# Shaping a minibinder against a GCN5 family acetyltransferase

The target is a GCN5 family acetyltransferase, or possibly one domain of it. Its site combines strand, helix and loop residues.

Target sequence: MEITTNTVSAKGIKFSLVESDREIARAYLYLMHNDLHQEPFGLLEDVYVAEDNRGRGLGTQLVKQVIQEAREQGCYKLIATSRKSRSKVHQLYTRLGFQEHGLEFRIDF

Starting 69-residue minibinder: ELKEENSMEKIEAKPLPGGRYEVVVYIPLRDKNGRRLPLIMEIGAENAAEAAAVVAQQEEQAERRRRRQ

The predicted pose of the binder on its target:
Amino acid sequence: MEITTNTVSAKGIKFSLVESDREIARAYLYLMHNDLHQEPFGLLEDVYVAEDNRGRGLGTQLVKQVIQEAREQGCYKLIATSRKSRSKVHQLYTRLGFQEHGLEFRIDF
Amino acid sequence: ELKEENSMEKIEAKPLPGGRYEVVVYIPLRDKNGRRLPLIMEIGAENAAEAAAVVAQQEEQAERRRRRQ
């Protein structure tokens, strides 16, 4: 007996803020399609703001644009993850409309 | 302070190598020279026709906005 496998599609969108030829902030939105929904869902990952540029609202603007792009791409949901210790990130996501929904489980290789 | 809108405009779009395209949106934050910061989105496309269609759509919308100004 064999496990059947089928390919599903995904694509990524990188968001970059560049100042003086340097990437000072970035985030990634991954769009996932499967056969359970006609609409994709989004995954927001790897939000980063360069340390010397924090406090300028760059993270807020990145995440706002990710949310808008997920809507424009027709996503039925957008998932964002963050470490338990990152309370400022949790506050940002809540302020922008995310709700605490579930737990992230991680295996490191 | 600046008002933020969900209708913030995508201003520039062009195809990139490898079946991707680039869209630039100017956010309501400014660099040290007072210019609005560009947010660059690099988006994959499944084929050249799809990439070209996205670029054409974005360019047409940007042109309409310039005419209204």

Every structure and outcome here is computed, and none is measured. The starting design has no reliably predicted position on the target.

## The binder's second and third strands

Step 1. What does L29K, in the binder's strand 2, do?

Result: The mutant scores below the start. Neither docks convincingly, so contacts cannot explain the difference.

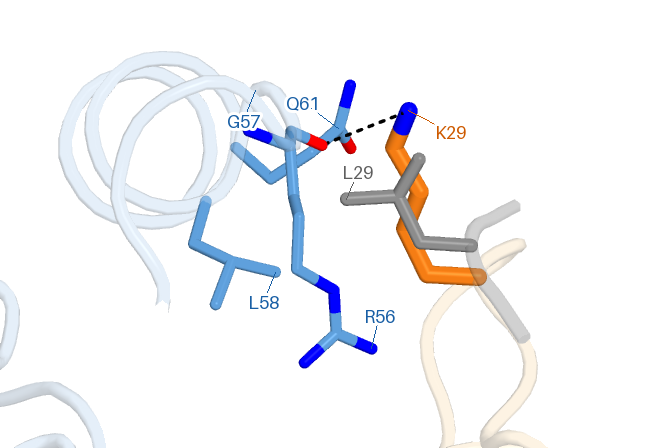
L29K near target L58 and Q61, with the old side chain gray, the new one orange and target residues blue. In every panel, a dashed line is a polar contact in that particular model; the text counts only contacts that most of the models share.

Step 2. What about L29T/I40M/E50N, in strand 2, strand 3 and helix 1 respectively?

Result: This also comes out behind in the prediction. Its placement remains uncertain, leaving no contacts to interpret.

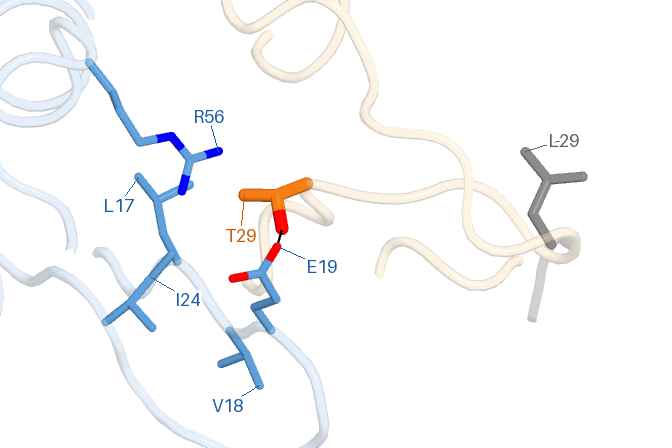
L29T near target L17, V18 and E19, with the old binder laid onto the new pose.

Step 3. How does P38R/M41I/G44P, all in strand 3, fare?

Result: The modelled interface improves, and all three mutations are kept. A defined pose appears: binder I41 rests on target F15, binder P44 on target K11, and binder R38 forms a backbone hydrogen bond with target V18. Proline lacks an amide hydrogen, so replacing P38 may permit strand pairing, though no mutation is tested alone.

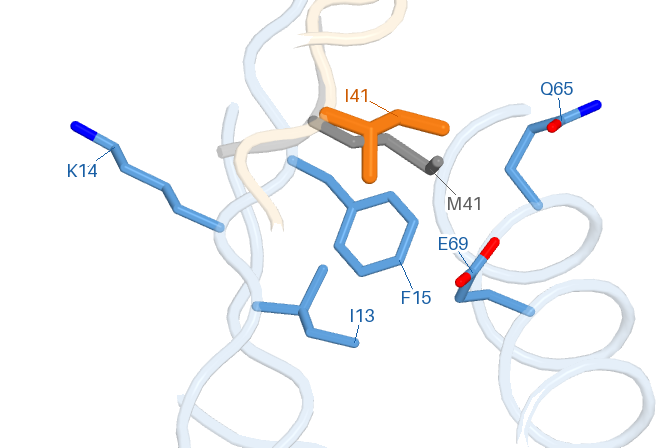
M41I near target F15, Q65 and E69.

Step 4. What follows from I40L/I41K, in the same strand?

Result: This is a better predicted binder and becomes the best design so far. Binder L40 preserves the backbone bond to target S16 and the packing on V18. Binder K41 still lies against target F15 but adds a salt bridge to E69, suggesting that lysine's hydrocarbon stem and charged tip both suit this spot. Elsewhere, binder I27 gains contact with target Q65, and binder Q58 with target E69 and E72.

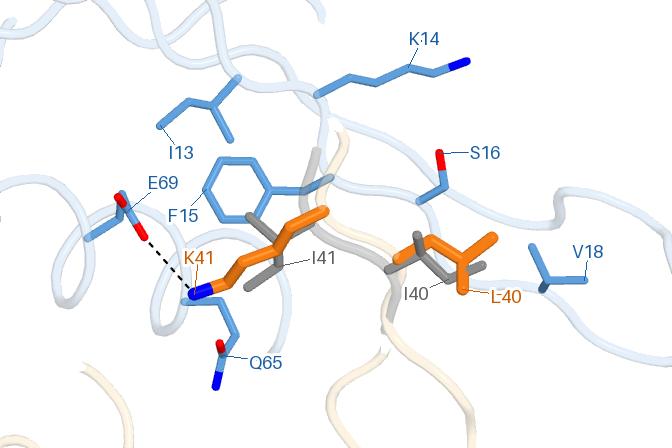
I40L/I41K with target F15, S16, V18 and E69.

## The strands and the binder's helix

Step 5. What happens with L39I/R65E, in strand 3 and helix 1?

Result: The modelled interface deteriorates sharply, and the pose becomes uncertain. Binder L39 had nestled against target F15, L17 and Q65, while binder R65 paired with target E72. Altered branching or the reversed charge could be responsible.

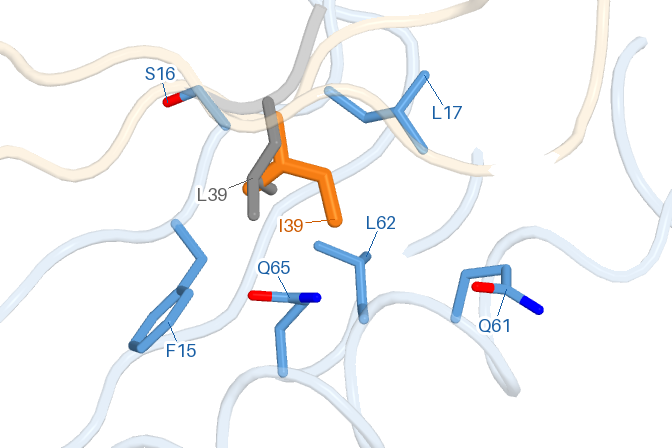
L39I among target F15, L17 and Q65.

Step 6. And L29V/E42D, which shortens a side chain on each strand?

Result: It scores below the best design so far. Binder V29 still reaches target L58 but no longer Q61. Binder D42 keeps the backbone bond to target K14 but loses its packing there. Despite a new hydrogen bond from binder K41 to target Q65, the lost reach probably costs more.

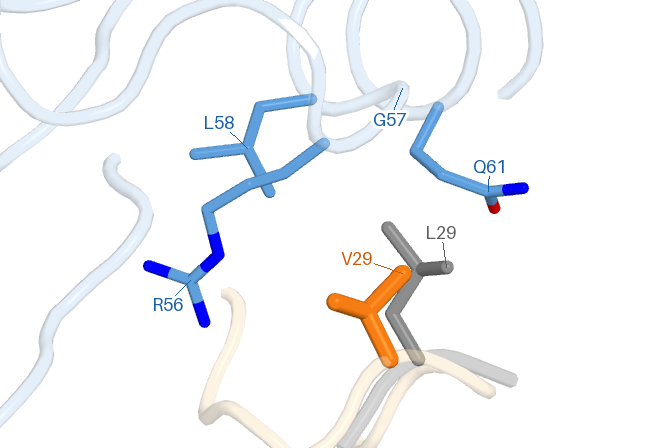
L29V beside target L58 and Q61.

Step 7. How does the helix take Q58K/E59L/R66Y?

Result: The mutant is a much poorer predicted binder, with no dependable pose. Binder Q58 and E59 had hydrogen-bonded to target E69 and Q68 respectively, whereas binder R66 had no consistent partner. Disrupting those polar pairs is a plausible cause.

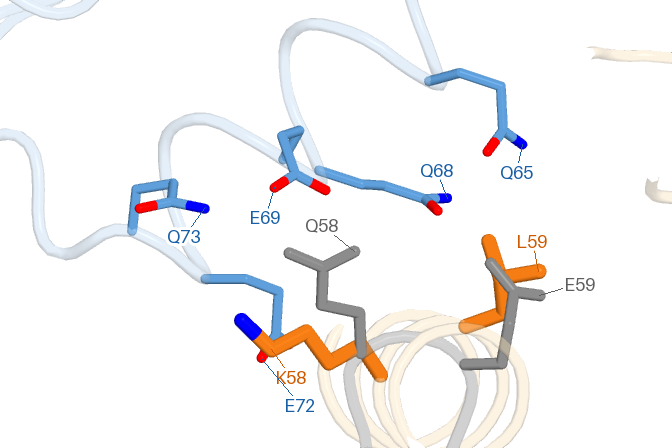
Q58K/E59L facing target Q68, E69 and E72.

Step 8. What does K41Q do alone in strand 3?

Result: It is inferior by the score. Glutamine still touches target F15, but the salt bridge to target E69 becomes a hydrogen bond, and binder Q58 and R65 lose contact with target E72. Positive charge appears valuable at binder position 41.

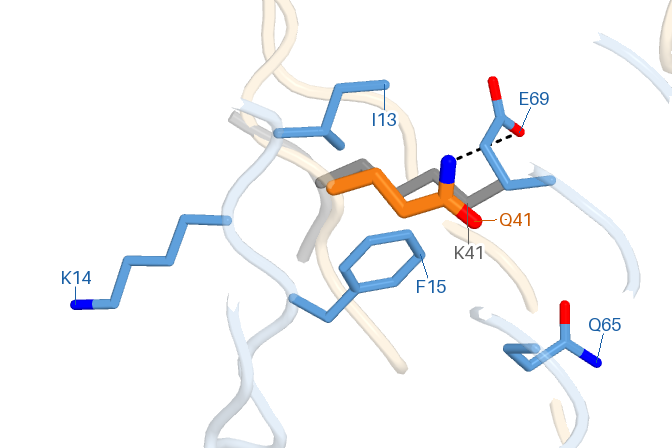
K41Q with target F15 and E69.

Step 9. Where does E42Q/A62S, in strand 3 and the helix, land?

Result: It falls behind in the prediction. Binder Q42 retains the backbone bond and packing with target K14. Binder A62 had only grazed target Q68 and E72, and serine makes no lasting contact. The salt bridge between binder R65 and target E72 disappears, which may contribute.

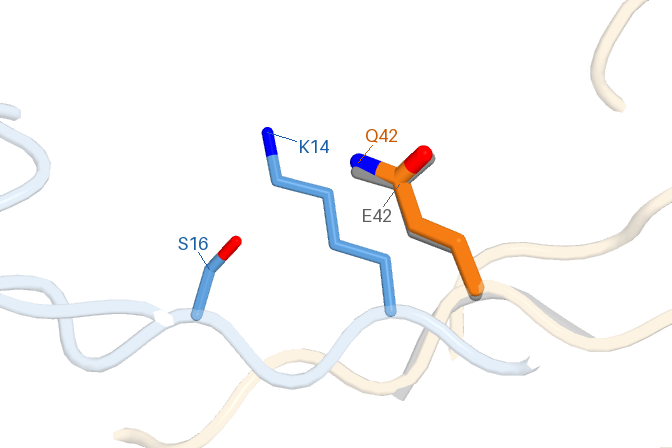
E42Q beside target K14 and S16.

Step 10. What about L37I/K41M/Q58V, again spanning strand 3 and the helix?

Result: The design scores far below the best design so far and cannot be placed reliably. Binder L37 had leaned on target E19, while binder K41 and Q58 both engaged target E69. Methionine and valine cannot replace those polar bonds, a likely part of the loss.

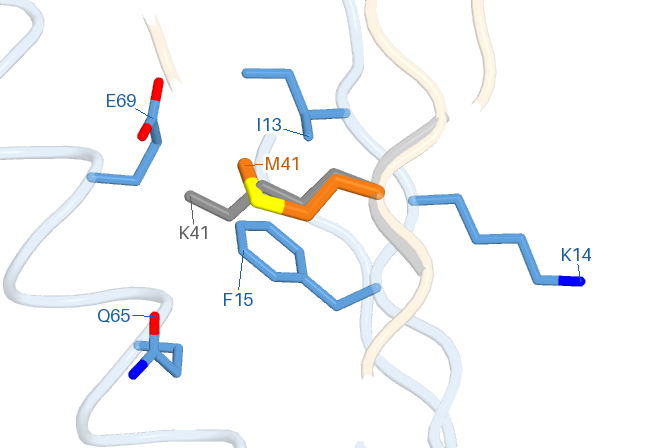
K41M near target F15 and E69.

Step 11. How does D31N/L37F/L40V, across strands 2 and 3, compare?

Result: It is a poorer predicted binder. Binder N31 removes a like-charge encounter with target E19 but now only brushes E19 and R56. Binder F37 extends its packing from target E19 to I24 and L58, and binder V40 keeps leucine's partners. These contacts do not clearly explain the decline.

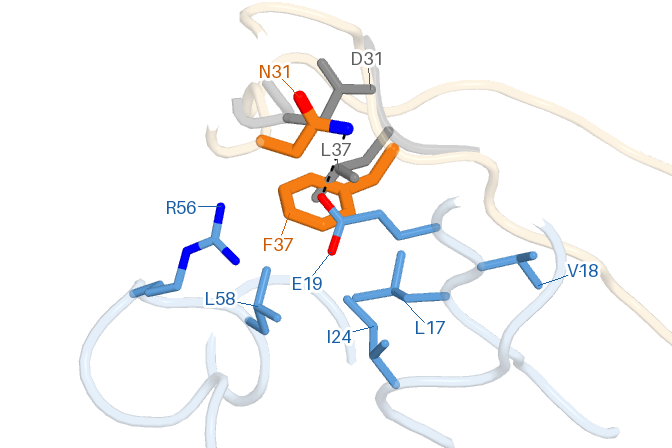
L37F and D31N near target E19, I24, R56 and L58.

Step 12. What does R65D do in the helix?

Result: The modelled interface deteriorates. Binder R65 had bridged to target E72 while sitting near the like-charged target R71. Aspartate contacts neither, suggesting that the attraction outweighed the repulsion.

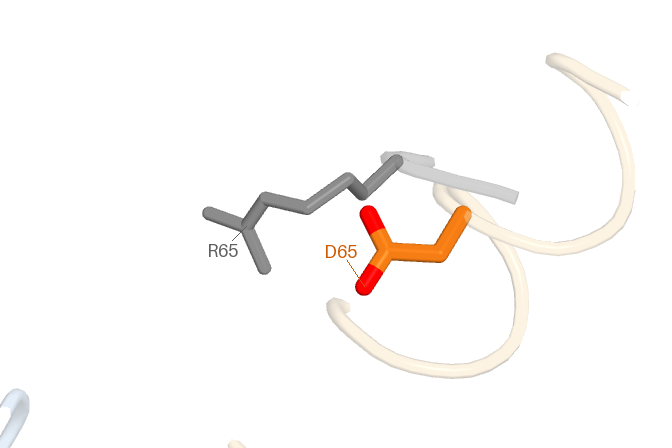
R65D, with the old binder laid onto the new pose and no target residue close enough to draw.

## Strand 3 and its neighbors

Step 13. What happens with I43E, in strand 3?

Result: It comes out far ahead in the prediction and becomes the best design so far. Isoleucine touched target I13. Glutamate keeps that contact and adds packing and a salt bridge with target K11. The pose also shifts: binder D31 pairs with target R56, and binder R35 with target E19, though R35 also nears the positive R56. Binder I27 leaves target L17, Q61 and Q65. The gain may reflect this whole rearrangement.

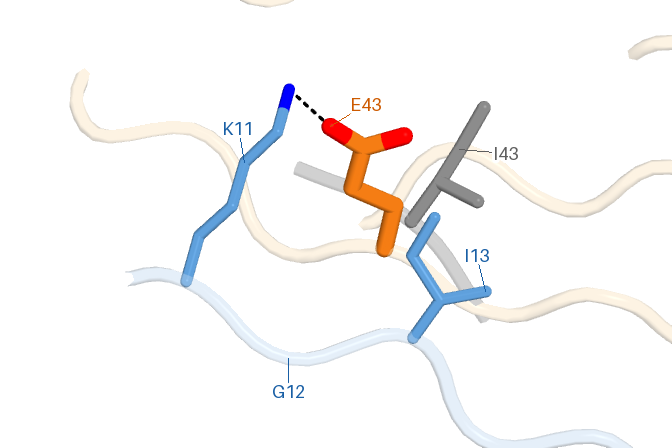
I43E beside target K11, G12 and I13.

Step 14. What follows from I27L/L40I/R68A, in strand 2, strand 3 and the helix?

Result: The mutant is greatly inferior by the score. Binder L27 gains only glancing contacts, I40 keeps leucine's partners, and A68 gives up a faint touch on target E72. More telling, perhaps, binder R35 and R64 lose their salt bridges to target E19 and E72, although binder R65 gains one to E72.

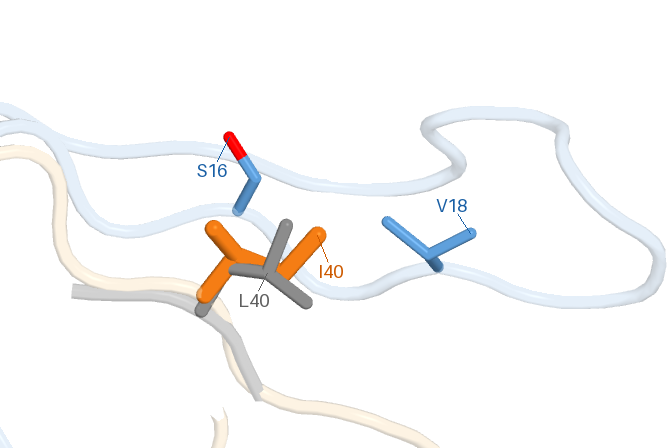
L40I beside target S16 and V18.

Step 15. Is there room for L29Y in strand 2?

Result: The modelled interface deteriorates severely, leaving no trustworthy pose. Binder L29 only skimmed target L17, so lost contact explains little. Tyrosine may be too bulky, though the smaller valine also fared worse in a paired mutation.

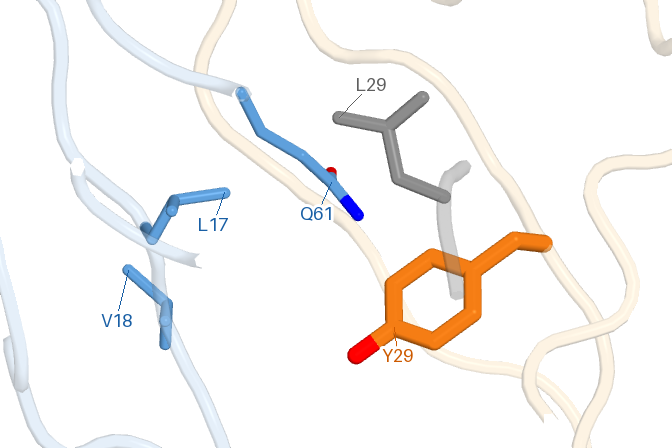
L29Y near target L17, V18 and Q61, with the variant laid onto the earlier design's pose.

Step 16. How does E43W, in strand 3, compare?

Result: It scores about level, and E43 stays. Tryptophan gives up the salt bridge but covers target L31, E69 and Q73 as well as K11 and I13, while binder E50 now pairs with K11. Broader packing and the substitute charge pair seem to compensate.

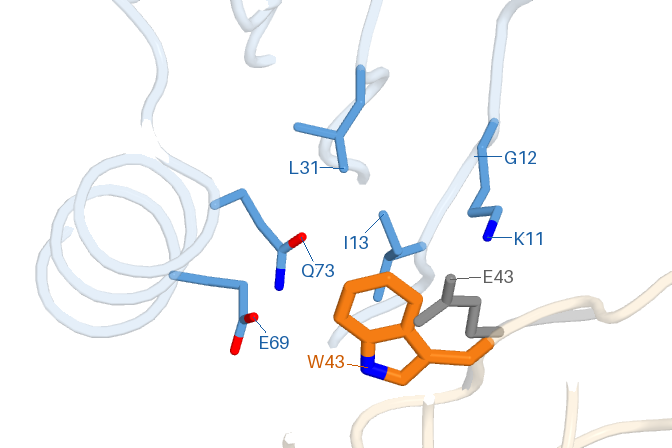
E43W among target K11, I13, L31, E69 and Q73.

Step 17. And R35K/R38P/L40I, all along strand 3?

Result: This is a far poorer predicted binder. Binder K35 loses arginine's salt bridge to target E19, and binder P38 loses the backbone bond to target V18, as expected without an amide hydrogen. Binder I40 keeps its partners, but binder D31 separates from target R56. New packing by binder I27 and L29 apparently cannot compensate.

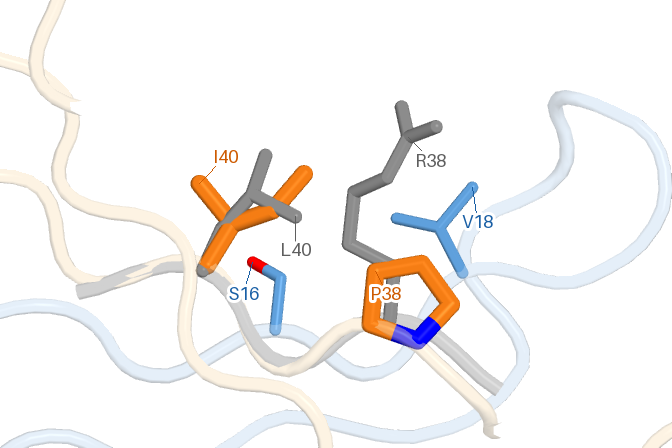
L40I and R38P beside target S16 and V18.

## The whole interface

The overall best is the design from step 13, carrying P38R/I40L/M41K/I43E/G44P relative to the start. It scores far above the start, and its interface is confidently predicted.

Final sequence: ELKEENSMEKIEAKPLPGGRYEVVVYIPLRDKNGRRLRLLKEEPAENAAEAAAVVAQQEEQAERRRRRQ

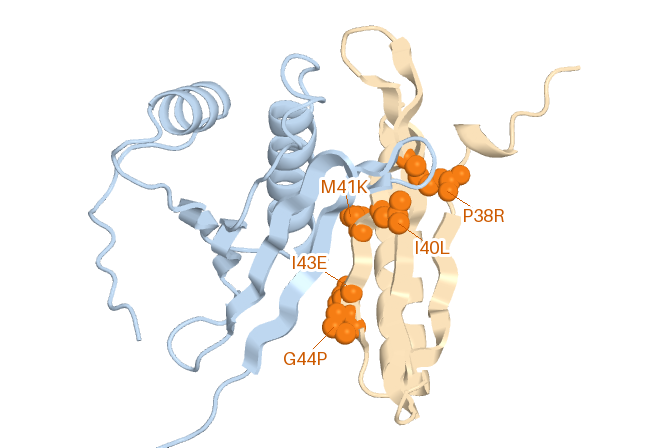
The final complex, with the target pale blue, the binder pale orange and side chains that differ from the start as orange spheres.

What does this target want? The predictions favor a strand paired along its own, with binder positions 38, 40 and 42 making backbone bonds to target V18, S16 and K14. Binder leucines at 37, 39 and 40 supply packing against target E19, L17 and V18 respectively.

Around that strand, they favor long side chains with complementary charges. Binder K41 lies on target F15 and reaches E69. Binder E43 covers target I13 and reaches K11, although tryptophan does about as well. Binder D31 and R35 pair with target R56 and E19, while binder R30 and K32 hydrogen-bond to target Q61 and the G55–R56 loop. On the helix, binder Q58 and Q61 hydrogen-bond to target E69, and binder R64 pairs with target E72.

The predictions disfavor a neutral residue at binder position 41, an acid at 65 and the tested replacements for L29. Proline at 38 and loss of glutamine at 58 also look best avoided, though both were tested only alongside other mutations.